# Fitting a nanobody to a fungal crystallin-like domain

A protein surface that mixes greasy and polar groups poses an awkward chemical problem. Covering the greasy parts is favorable, but it also strips water from their polar neighbors, which then need new hydrogen-bond partners. The target here, a beta/gamma crystallin 'Greek key' domain-containing protein from Polyporales, offers such a site: strands bearing valine, isoleucine and threonine, bordered by loops with tyrosine and aspartate.

Target sequence: MLASFVLAAPTIEEREAQVDGYIYICTDANWSGDCDNYGFINGQCSNFPSTFQNDISSVGPDPGWVCILSVDYNCYSDKGIYTVTWPGYSDLSQDWGNDMFNSVVCISS

Starting nanobody (VHH): QVQLQESGGGLVQAGGSLRLSCAASGSTSGIIGVGWYRQAPGKEREFVAAILRSGFTMYRDSVKGRFTISRDNAKNTVYLQMNSLKPEDTAVYYCAAIEPGPGRQKYYWGQGTQVTVSS

Backbone model:
Amino acid sequence: MLASFVLAAPTIEEREAQVDGYIYICTDANWSGDCDNYGFINGQCSNFPSTFQNDISSVGPDPGWVCILSVDYNCYSDKGIYTVTWPGYSDLSQDWGNDMFNSVVCISS
Amino acid sequence: QVQLQESGGGLVQAGGSLRLSCAASGSTSGIIGVGWYRQAPGKEREFVAAILRSGFTMYRDSVKGRFTISRDNAKNTVYLQMNSLKPEDTAVYYCAAIEPGPGRQKYYWGQGTQVTVSS
Repeated sequence: MLASFVLAAPTIEEREAQVDGYIYICTDANWSGDCDNYGFINGQCSNFPSTFQNDISSVGPDPGWVCILSVDYNCYSDKGIYTVTWPGYSDLSQDWGNDMFNSVVCISS
Repeated sequence: QVQLQESGGGLVQAGGSLRLSCAASGSTSGIIGVGWYRQAPGKEREFVAAILRSGFTMYRDSVKGRFTISRDNAKNTVYLQMNSLKPEDTAVYYCAAIEPGPGRQKYYWGQGTQVTVSS
């Protein structure tokens, strides 16, 4: 009798967190509104969650990172970019880019 | 304080090439990156290319494949090699050094160099 293996459903592999660092993002200035400690992978572009798209007013990456924020998605640079390092900026309206950014790439420095 | 001097601009026919130089002097210890920006008459200054201290590069989409940013640390100089130039590349090109600061980022600008691409 050939045993027909009932193959288990593909195991849900335990995913190790693949986060190299964090950038703290808030929808209001002065670290207010909706906030998230957004995780990133070194050198890998990601788009912000919809709650934060066109709505970020405070931004602060972890020490040791240079993060490039892009107005456009997928880190396309034609609509503008903004470089940020620790401790970040509590009010982007004091410079540039308030409520404009949609994607980020961070590079270990 | 860091001081920047651009050179290498000029008049060139479409399809031609130029290499811009951005020589840095003074203190560079706080600088996290150097970028090239350009401004045509009646238009806003726009990003062209940047190189971070790590060596990471980023380009405006319209110049990818035509422009190359590079750095010579021994000379404290950043270069922008511009190939396959088009009339729409005509602008004053500025280099900028970026230094983190409290409350806002500090930009140290050069004086600019004119690039004119004739048809």

All structures and binding outcomes here are computed, not measured. Residues are numbered sequentially along each chain, not by an antibody scheme, and CDR1 to CDR3 are the nanobody's binding loops. Each round mutates the best design so far and is compared with it.

## 1. Isoleucine 32 to asparagine

This CDR1 mutation is predicted to be severely damaging. The binder's Ile32 rests against the target's Val66, whereas the asparagine variant has no reliable docked position. An amide is probably a poor substitute for hydrocarbon beside valine, so the starting design stays.

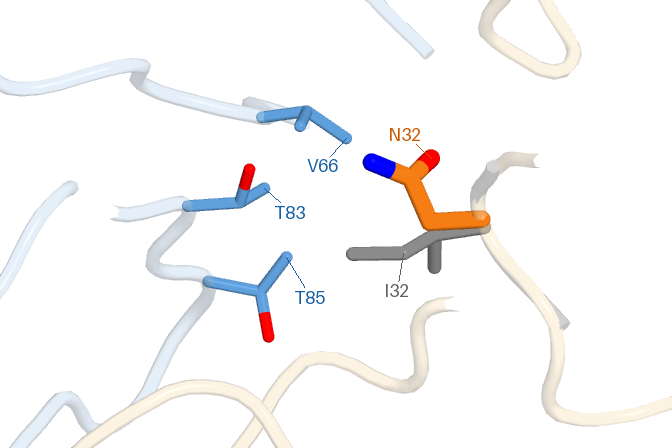
Isoleucine 32 (gray) to asparagine (orange), overlaid on the earlier pose, with target Val66, Thr83 and Thr85 in blue. The close-ups each come from a single predicted structure, whose polar contacts are dashed; the description keeps to bonds found in a majority of the models.

## 2. Methionine 58 to tyrosine

Tyrosine at this CDR2 position comes out far behind in the prediction. Met58 lies against the target's Ile68, Cys75 and Ile81, and after the swap the model cannot place the binder with confidence. A rigid ring may not fit where a flexible chain does.

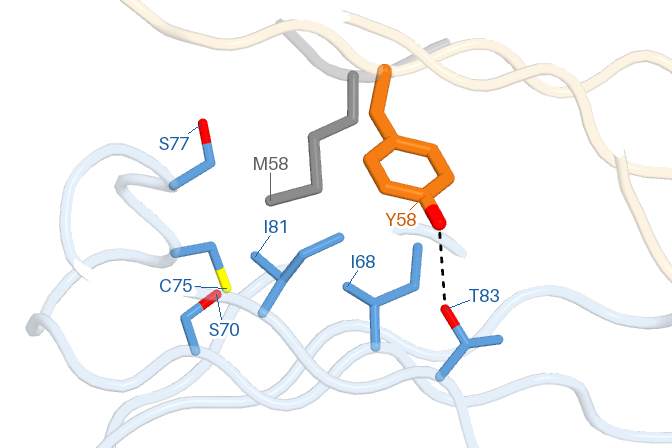
Methionine 58 to tyrosine, among target residues including Ile68, Cys75 and Ile81.

## 3. Phenylalanine 56 to methionine

By the model, this variant is much less likely to bind. Phe56 in CDR2 covers a hydrophobic patch formed by the target's Ile68, Val105 and Ile107, and methionine yields no convincing complex. Both side chains are greasy, which suggests that the ring's broad, flat shape matters.

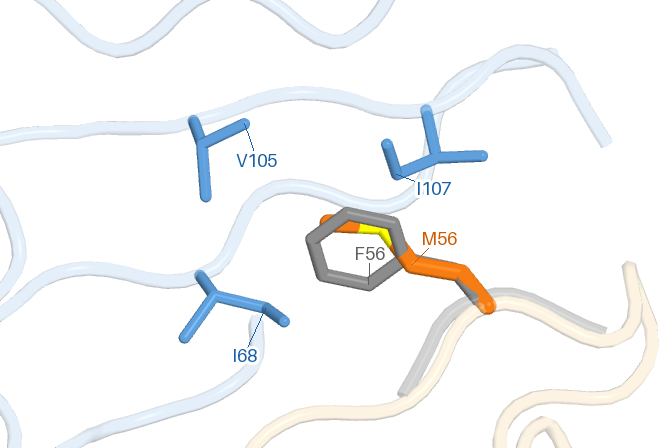
Phenylalanine 56 to methionine, overlaid on the earlier pose beside target Ile68, Val105 and Ile107.

## 4. Proline 100 to serine

Serine at this CDR3 position is predicted to be advantageous, and it joins the best design so far. Either residue touches the target's Thr85, but the rest of the loop engages differently. Binder Gly101 gains a backbone hydrogen bond to Thr85, Pro102 meets target Pro87, and Gly103 bonds backbone to backbone with target Gly88. Meanwhile, binder Gln105 loses its backbone bond to target Tyr89. Removing proline's ring plausibly frees the loop to settle against the surface.

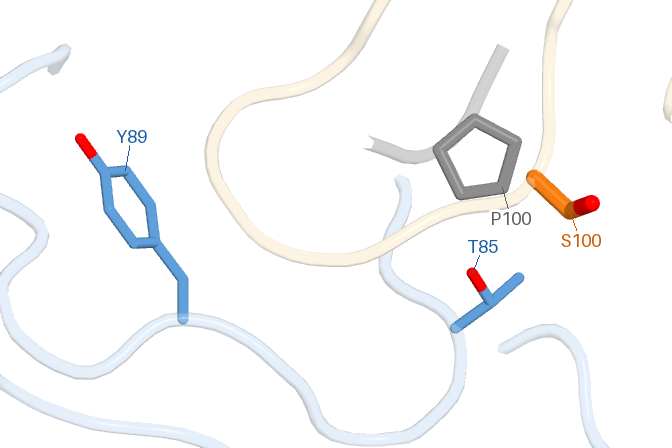
Proline 100 to serine, with target Thr85 and Tyr89.

## 5. Serine 100 to histidine

Histidine comes out behind in the prediction, so serine stays. His100 forms a hydrogen bond to the target's Thr85, which Ser100 simply touches. An added bond need not be a net gain, and here it may not repay the cost of accommodating a larger side chain.

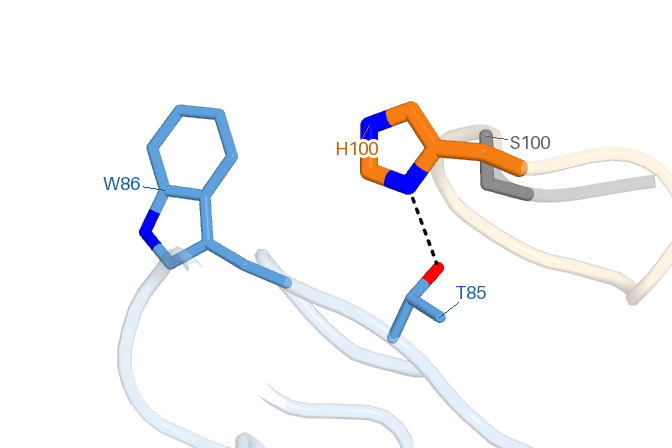
Serine 100 to histidine, next to target Thr85 and Trp86.

## 6. Leucine 52 to tyrosine

This CDR2 mutation makes the design more likely to bind, by the model, and is carried forward. Leu52 touches the target's Val66 and Ile107. Tyrosine keeps those contacts, reaches Ile68 and Thr83, and hydrogen-bonds to Thr83. It appears well matched to a mixed surface, offering a ring for the hydrocarbon and a hydroxyl for the threonine.

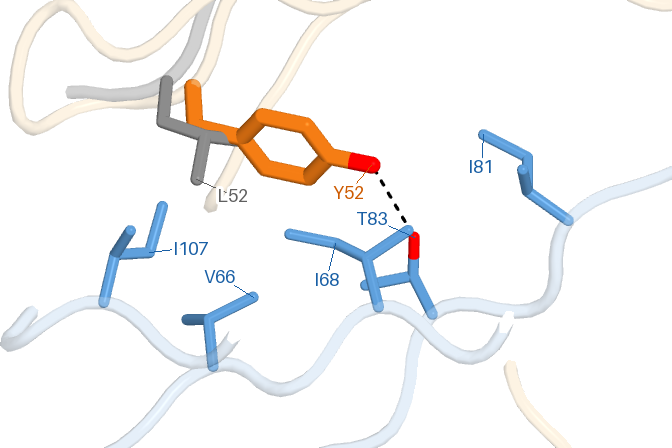
Leucine 52 to tyrosine, with target Val66, Ile68, Thr83 and Ile107.

## 7. Methionine 58 to valine

The prediction puts valine far behind. Met58 now sits against the target's Ile68 and Ile81, while Val58 only grazes these and Ser77. The short, branched side chain seems to lack the reach. Together with round 2, this suggests a need for something both long and slender.

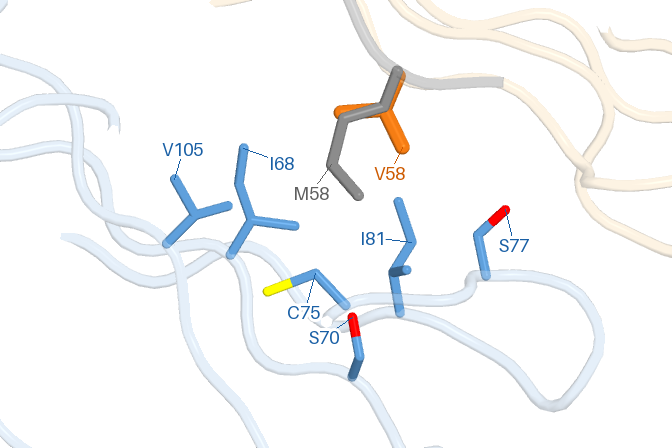
Methionine 58 to valine, near target Ile68, Ser77 and Ile81.

## 8. Glycine 101 to threonine

Threonine is predicted to be tolerated but brings no clear benefit, so glycine stays. This CDR3 position loses its backbone hydrogen bond to the target's Thr85 and makes no lasting contact in its place. Neighboring Ser100 picks up a bond to Thr85, and the changes may roughly cancel.

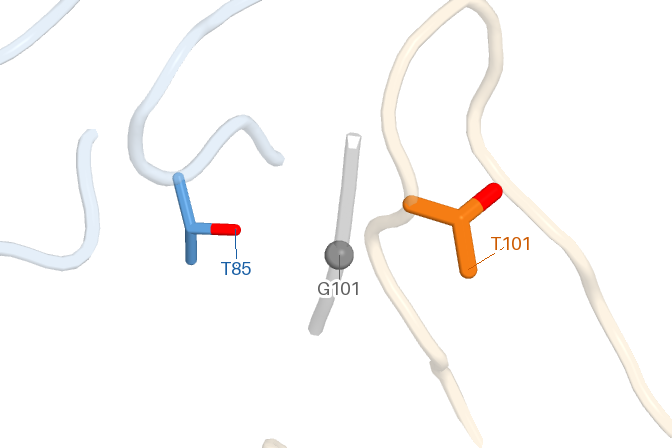
Glycine 101 to threonine, beside target Thr85.

## 9. Glutamine 105 to tryptophan

The model makes this variant far less likely to bind. In the best design so far, Gln105 of CDR3 lies along the target's Tyr82 and Thr83 and hydrogen-bonds to the Thr83 backbone. With tryptophan, no dependable binding arrangement emerges. Its bulky ring probably cannot reproduce the amide's fit against the strand.

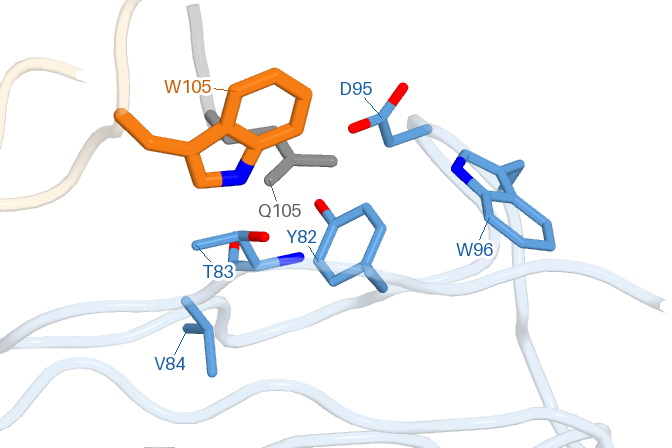
Glutamine 105 to tryptophan, with target Tyr82, Thr83 and Trp96.

## 10. Glutamine 105 to serine

Serine is predicted to be damaging and is not kept. It still bonds to the backbone of the target's Thr83, but glutamine's packing against Tyr82 and Thr83 disappears, as does the bond from binder Gly101 to target Thr85. The hydrogen bond appears to be only part of what glutamine supplies.

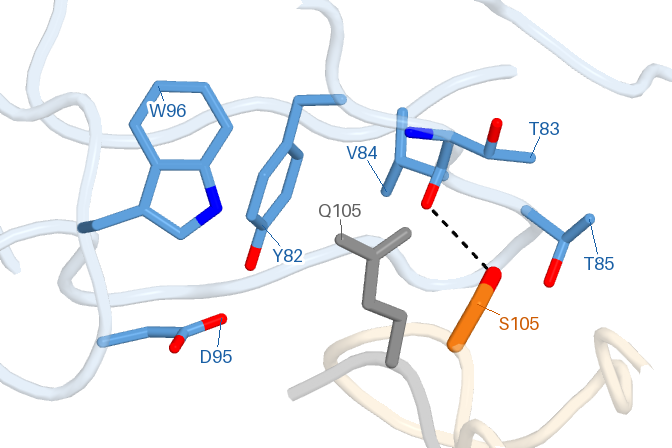
Glutamine 105 to serine, with target Tyr82, Thr83 and Thr85.

## 11. Serine 100 to proline

Restoring proline leaves the design far behind in the prediction. Position 100 still touches the target's Thr85, but binder Gly101 loses its bond to that residue and Pro102 leaves target Pro87. Gln105 regains its backbone bond to target Tyr89. This largely reverses round 4, supporting the idea that position 100 acts through loop shape.

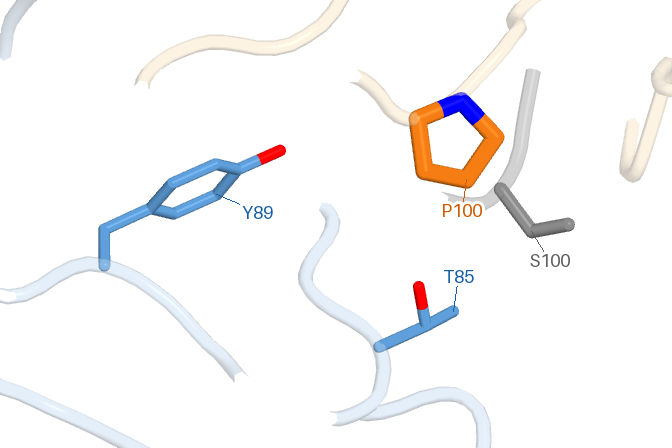
Serine 100 to proline, with target Thr85 and Tyr89.

## 12. Arginine 104 to tyrosine

With tyrosine here, the model finds binding less likely. Arg104 in CDR3 rests against the target's Tyr89 and Asp95, whereas Tyr104 finds no steady partner. Binder Ser100 gains a bond to target Thr85, but Gly101 loses its own, and Pro102 parts from target Pro87. Arginine's positive charge may suit the nearby aspartate, although no salt bridge is modelled.

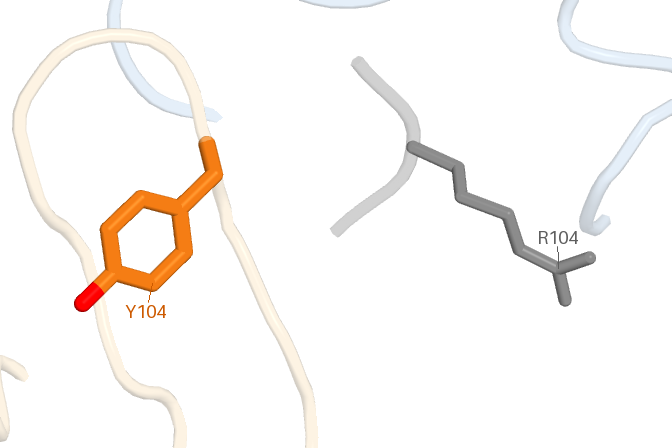
Arginine 104 to tyrosine, with the earlier binder overlaid on the new pose and no target residue close enough to draw.

## 13. Tyrosine 52 to isoleucine and glycine 101 to valine

Together, these mutations are predicted to be highly damaging. Beforehand, Tyr52 spans the target's hydrophobic patch and bonds to its Thr83, while Gly101 bonds to its Thr85. Afterward, the binder's placement is uncertain. Losing tyrosine is a plausible cause, since position 101 tolerates threonine, but the pair cannot separate the effects.

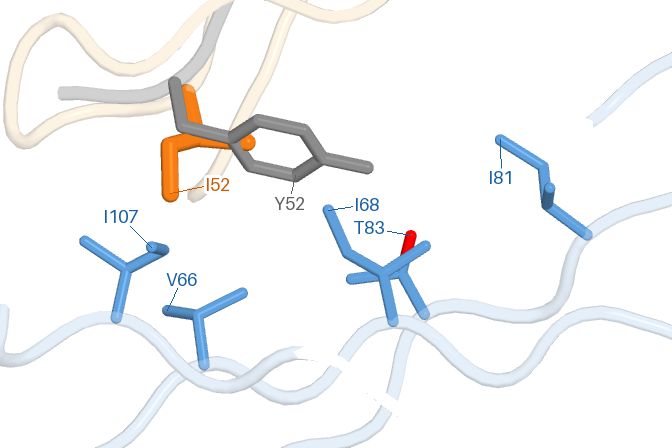
Tyrosine 52 to isoleucine, with target Val66, Ile68, Thr83 and Ile107.

## 14. Glutamine 105 to methionine

Methionine falls far behind in the prediction, with no trustworthy complex to inspect. It is about as long as glutamine but cannot donate a hydrogen bond to the backbone of the target's Thr83. Serine keeps a bond there and suffers less, so a well-placed polar group seems especially important.

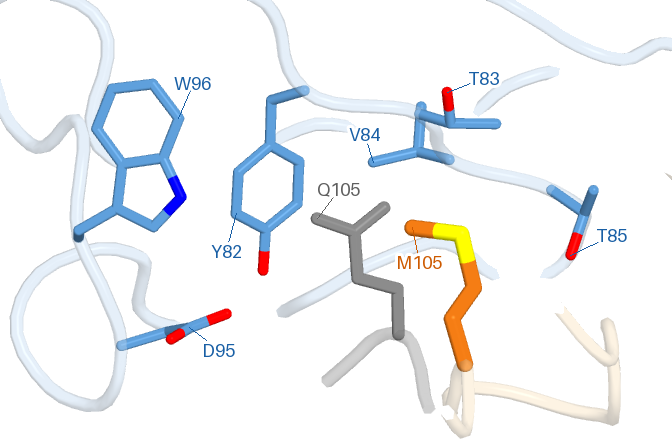
Glutamine 105 to methionine, overlaid on the earlier pose near target Tyr82, Thr83 and Val84.

## 15. Serine 100 to glycine and glycine 103 to aspartate

This CDR3 pair comes out ahead in the prediction, and both mutations enter the best design so far. Gly100 only brushes the target's Thr85, where serine sat more snugly. Gly103 has by this stage only a faint touch on target Gly88 and Tyr89, whereas Asp103 bonds backbone to backbone with Gly88 and leans on Tyr89. Flexibility at 100 may help seat 103, but neither mutation can take sole credit.

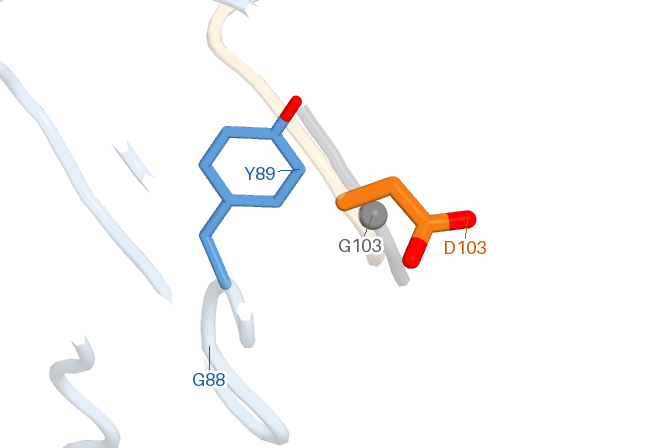
Glycine 103 to aspartate, beside target Gly88 and Tyr89.

## 16. Tyrosine 52 to leucine

Going back to leucine is predicted to be strongly damaging. It retains the target's Val66 and Ile107 but gives up Ile68 and Thr83, hydrogen bond included. Binder Met58 recovers contact with target Cys75, which apparently does not compensate. Tyrosine's predicted advantage thus holds with the altered CDR3.

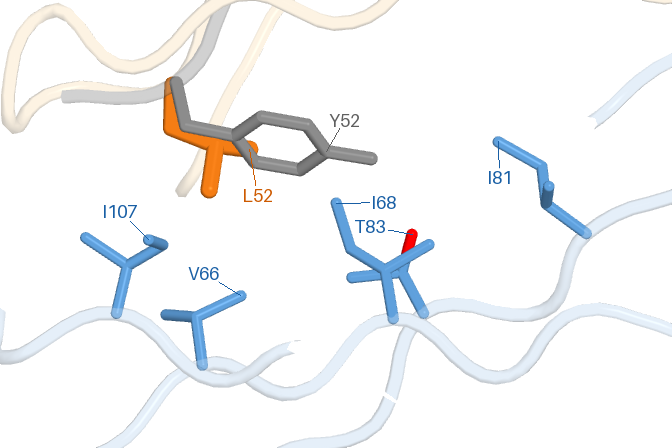
Tyrosine 52 to leucine, with target Val66, Ile68, Thr83 and Ile107.

## 17. Glycine 33 to leucine

This CDR1 variant is much less likely to bind, by the model. Gly33 has no regular target contact. Leucine reaches the target's Thr83, and new hydrogen bonds link binder Asp61 to target Ser77 and binder Gln105 to target Tyr89. However, the binder's Ile32, Phe56 and Ile98 lose touch with target Val66, Val105 and Thr83, respectively. The added bulk seems to act as a wedge.

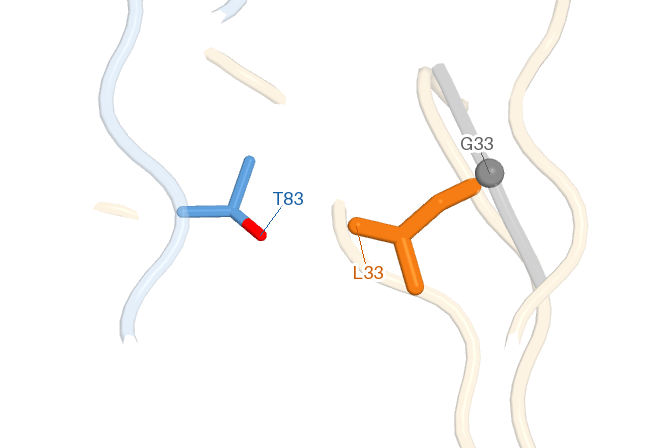
Glycine 33 to leucine, next to target Thr83.

## 18. Aspartate 103 to isoleucine

Isoleucine trails by a wide margin in the prediction. Unlike Asp103, it makes no backbone bond with the target's Gly88 and scarcely reaches Tyr89, which bonds to the backbone of binder Gln105 again. A greasy side chain that branches close to the backbone may disfavor the loop shape that aspartate allows.

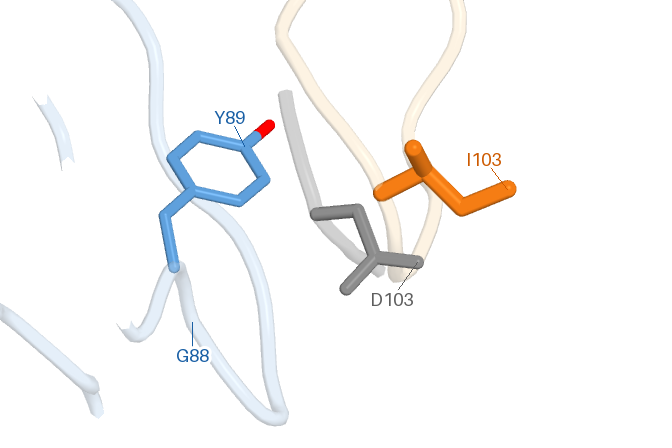
Aspartate 103 to isoleucine, beside target Gly88 and Tyr89.

## 19. Methionine 58 to lysine and arginine 104 to glycine

The combination is predicted to be severely damaging and is not kept. Met58 normally contacts the target's Ile68 and Ile81, and Arg104 its Tyr89 and Asp95, but this variant cannot be docked reliably. Placing a charge between isoleucines and removing arginine's side chain could each be costly, and their shares are unknown.

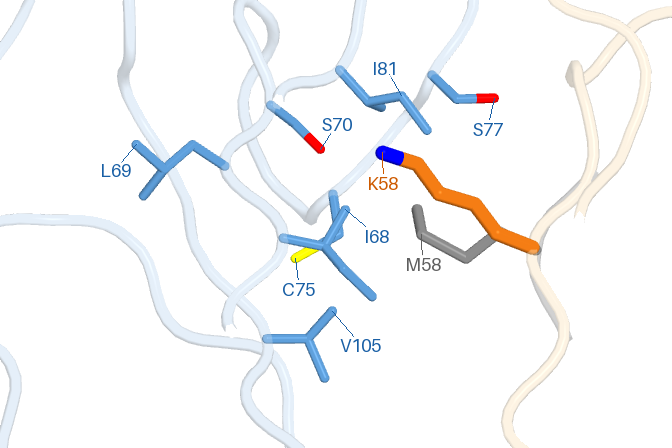
Methionine 58 to lysine, overlaid on the earlier pose near target Ile68, Cys75 and Ile81.

## What this target wants from a binder

The best design overall comes from round 15: QVQLQESGGGLVQAGGSLRLSCAASGSTSGIIGVGWYRQAPGKEREFVAAIYRSGFTMYRDSVKGRFTISRDNAKNTVYLQMNSLKPEDTAVYYCAAIEGGPDRQKYYWGQGTQVTVSS

It differs from the start by leucine 52 to tyrosine, proline 100 to glycine and glycine 103 to aspartate. It comes out far ahead of the start in the prediction, with a confidently modelled interface.

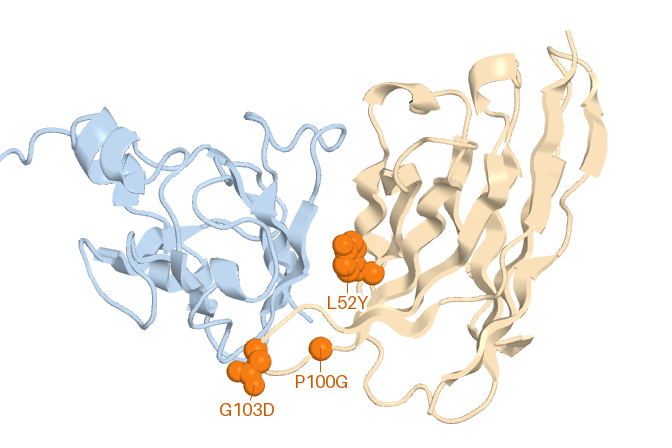
The final complex, with the target in pale blue, the binder in pale orange and side chains that differ from the start as orange spheres.

On the target's hydrophobic strands, the predictions favor particular shapes: binder Ile32 against Val66, the flat ring of Phe56 over Ile68, Val105 and Ile107, and the long, flexible Met58 against Ile68 and Ile81. Around target Thr83, they favor side chains that both pack and hydrogen-bond, namely Tyr52 and Gln105.

Along the target's loops, they favor a compliant CDR3, with serine or glycine at 100, glycine or threonine at 101, aspartate at 103 (tested alongside Gly100) and arginine at 104. The binder's Phe47 and residues 59 to 61 also contact the target's loop around Ser77, including a salt bridge from Arg60 to Asp78, though no round tests them.

The predictions argue against proline or histidine at 100, bulk at 33, a polar amide at 32, isoleucine at 103 and greasy replacements at 105. They also discourage treating hydrophobic residues as interchangeable at 52, 56 and 58. A new contact is best judged by what happens to the rest of the interface.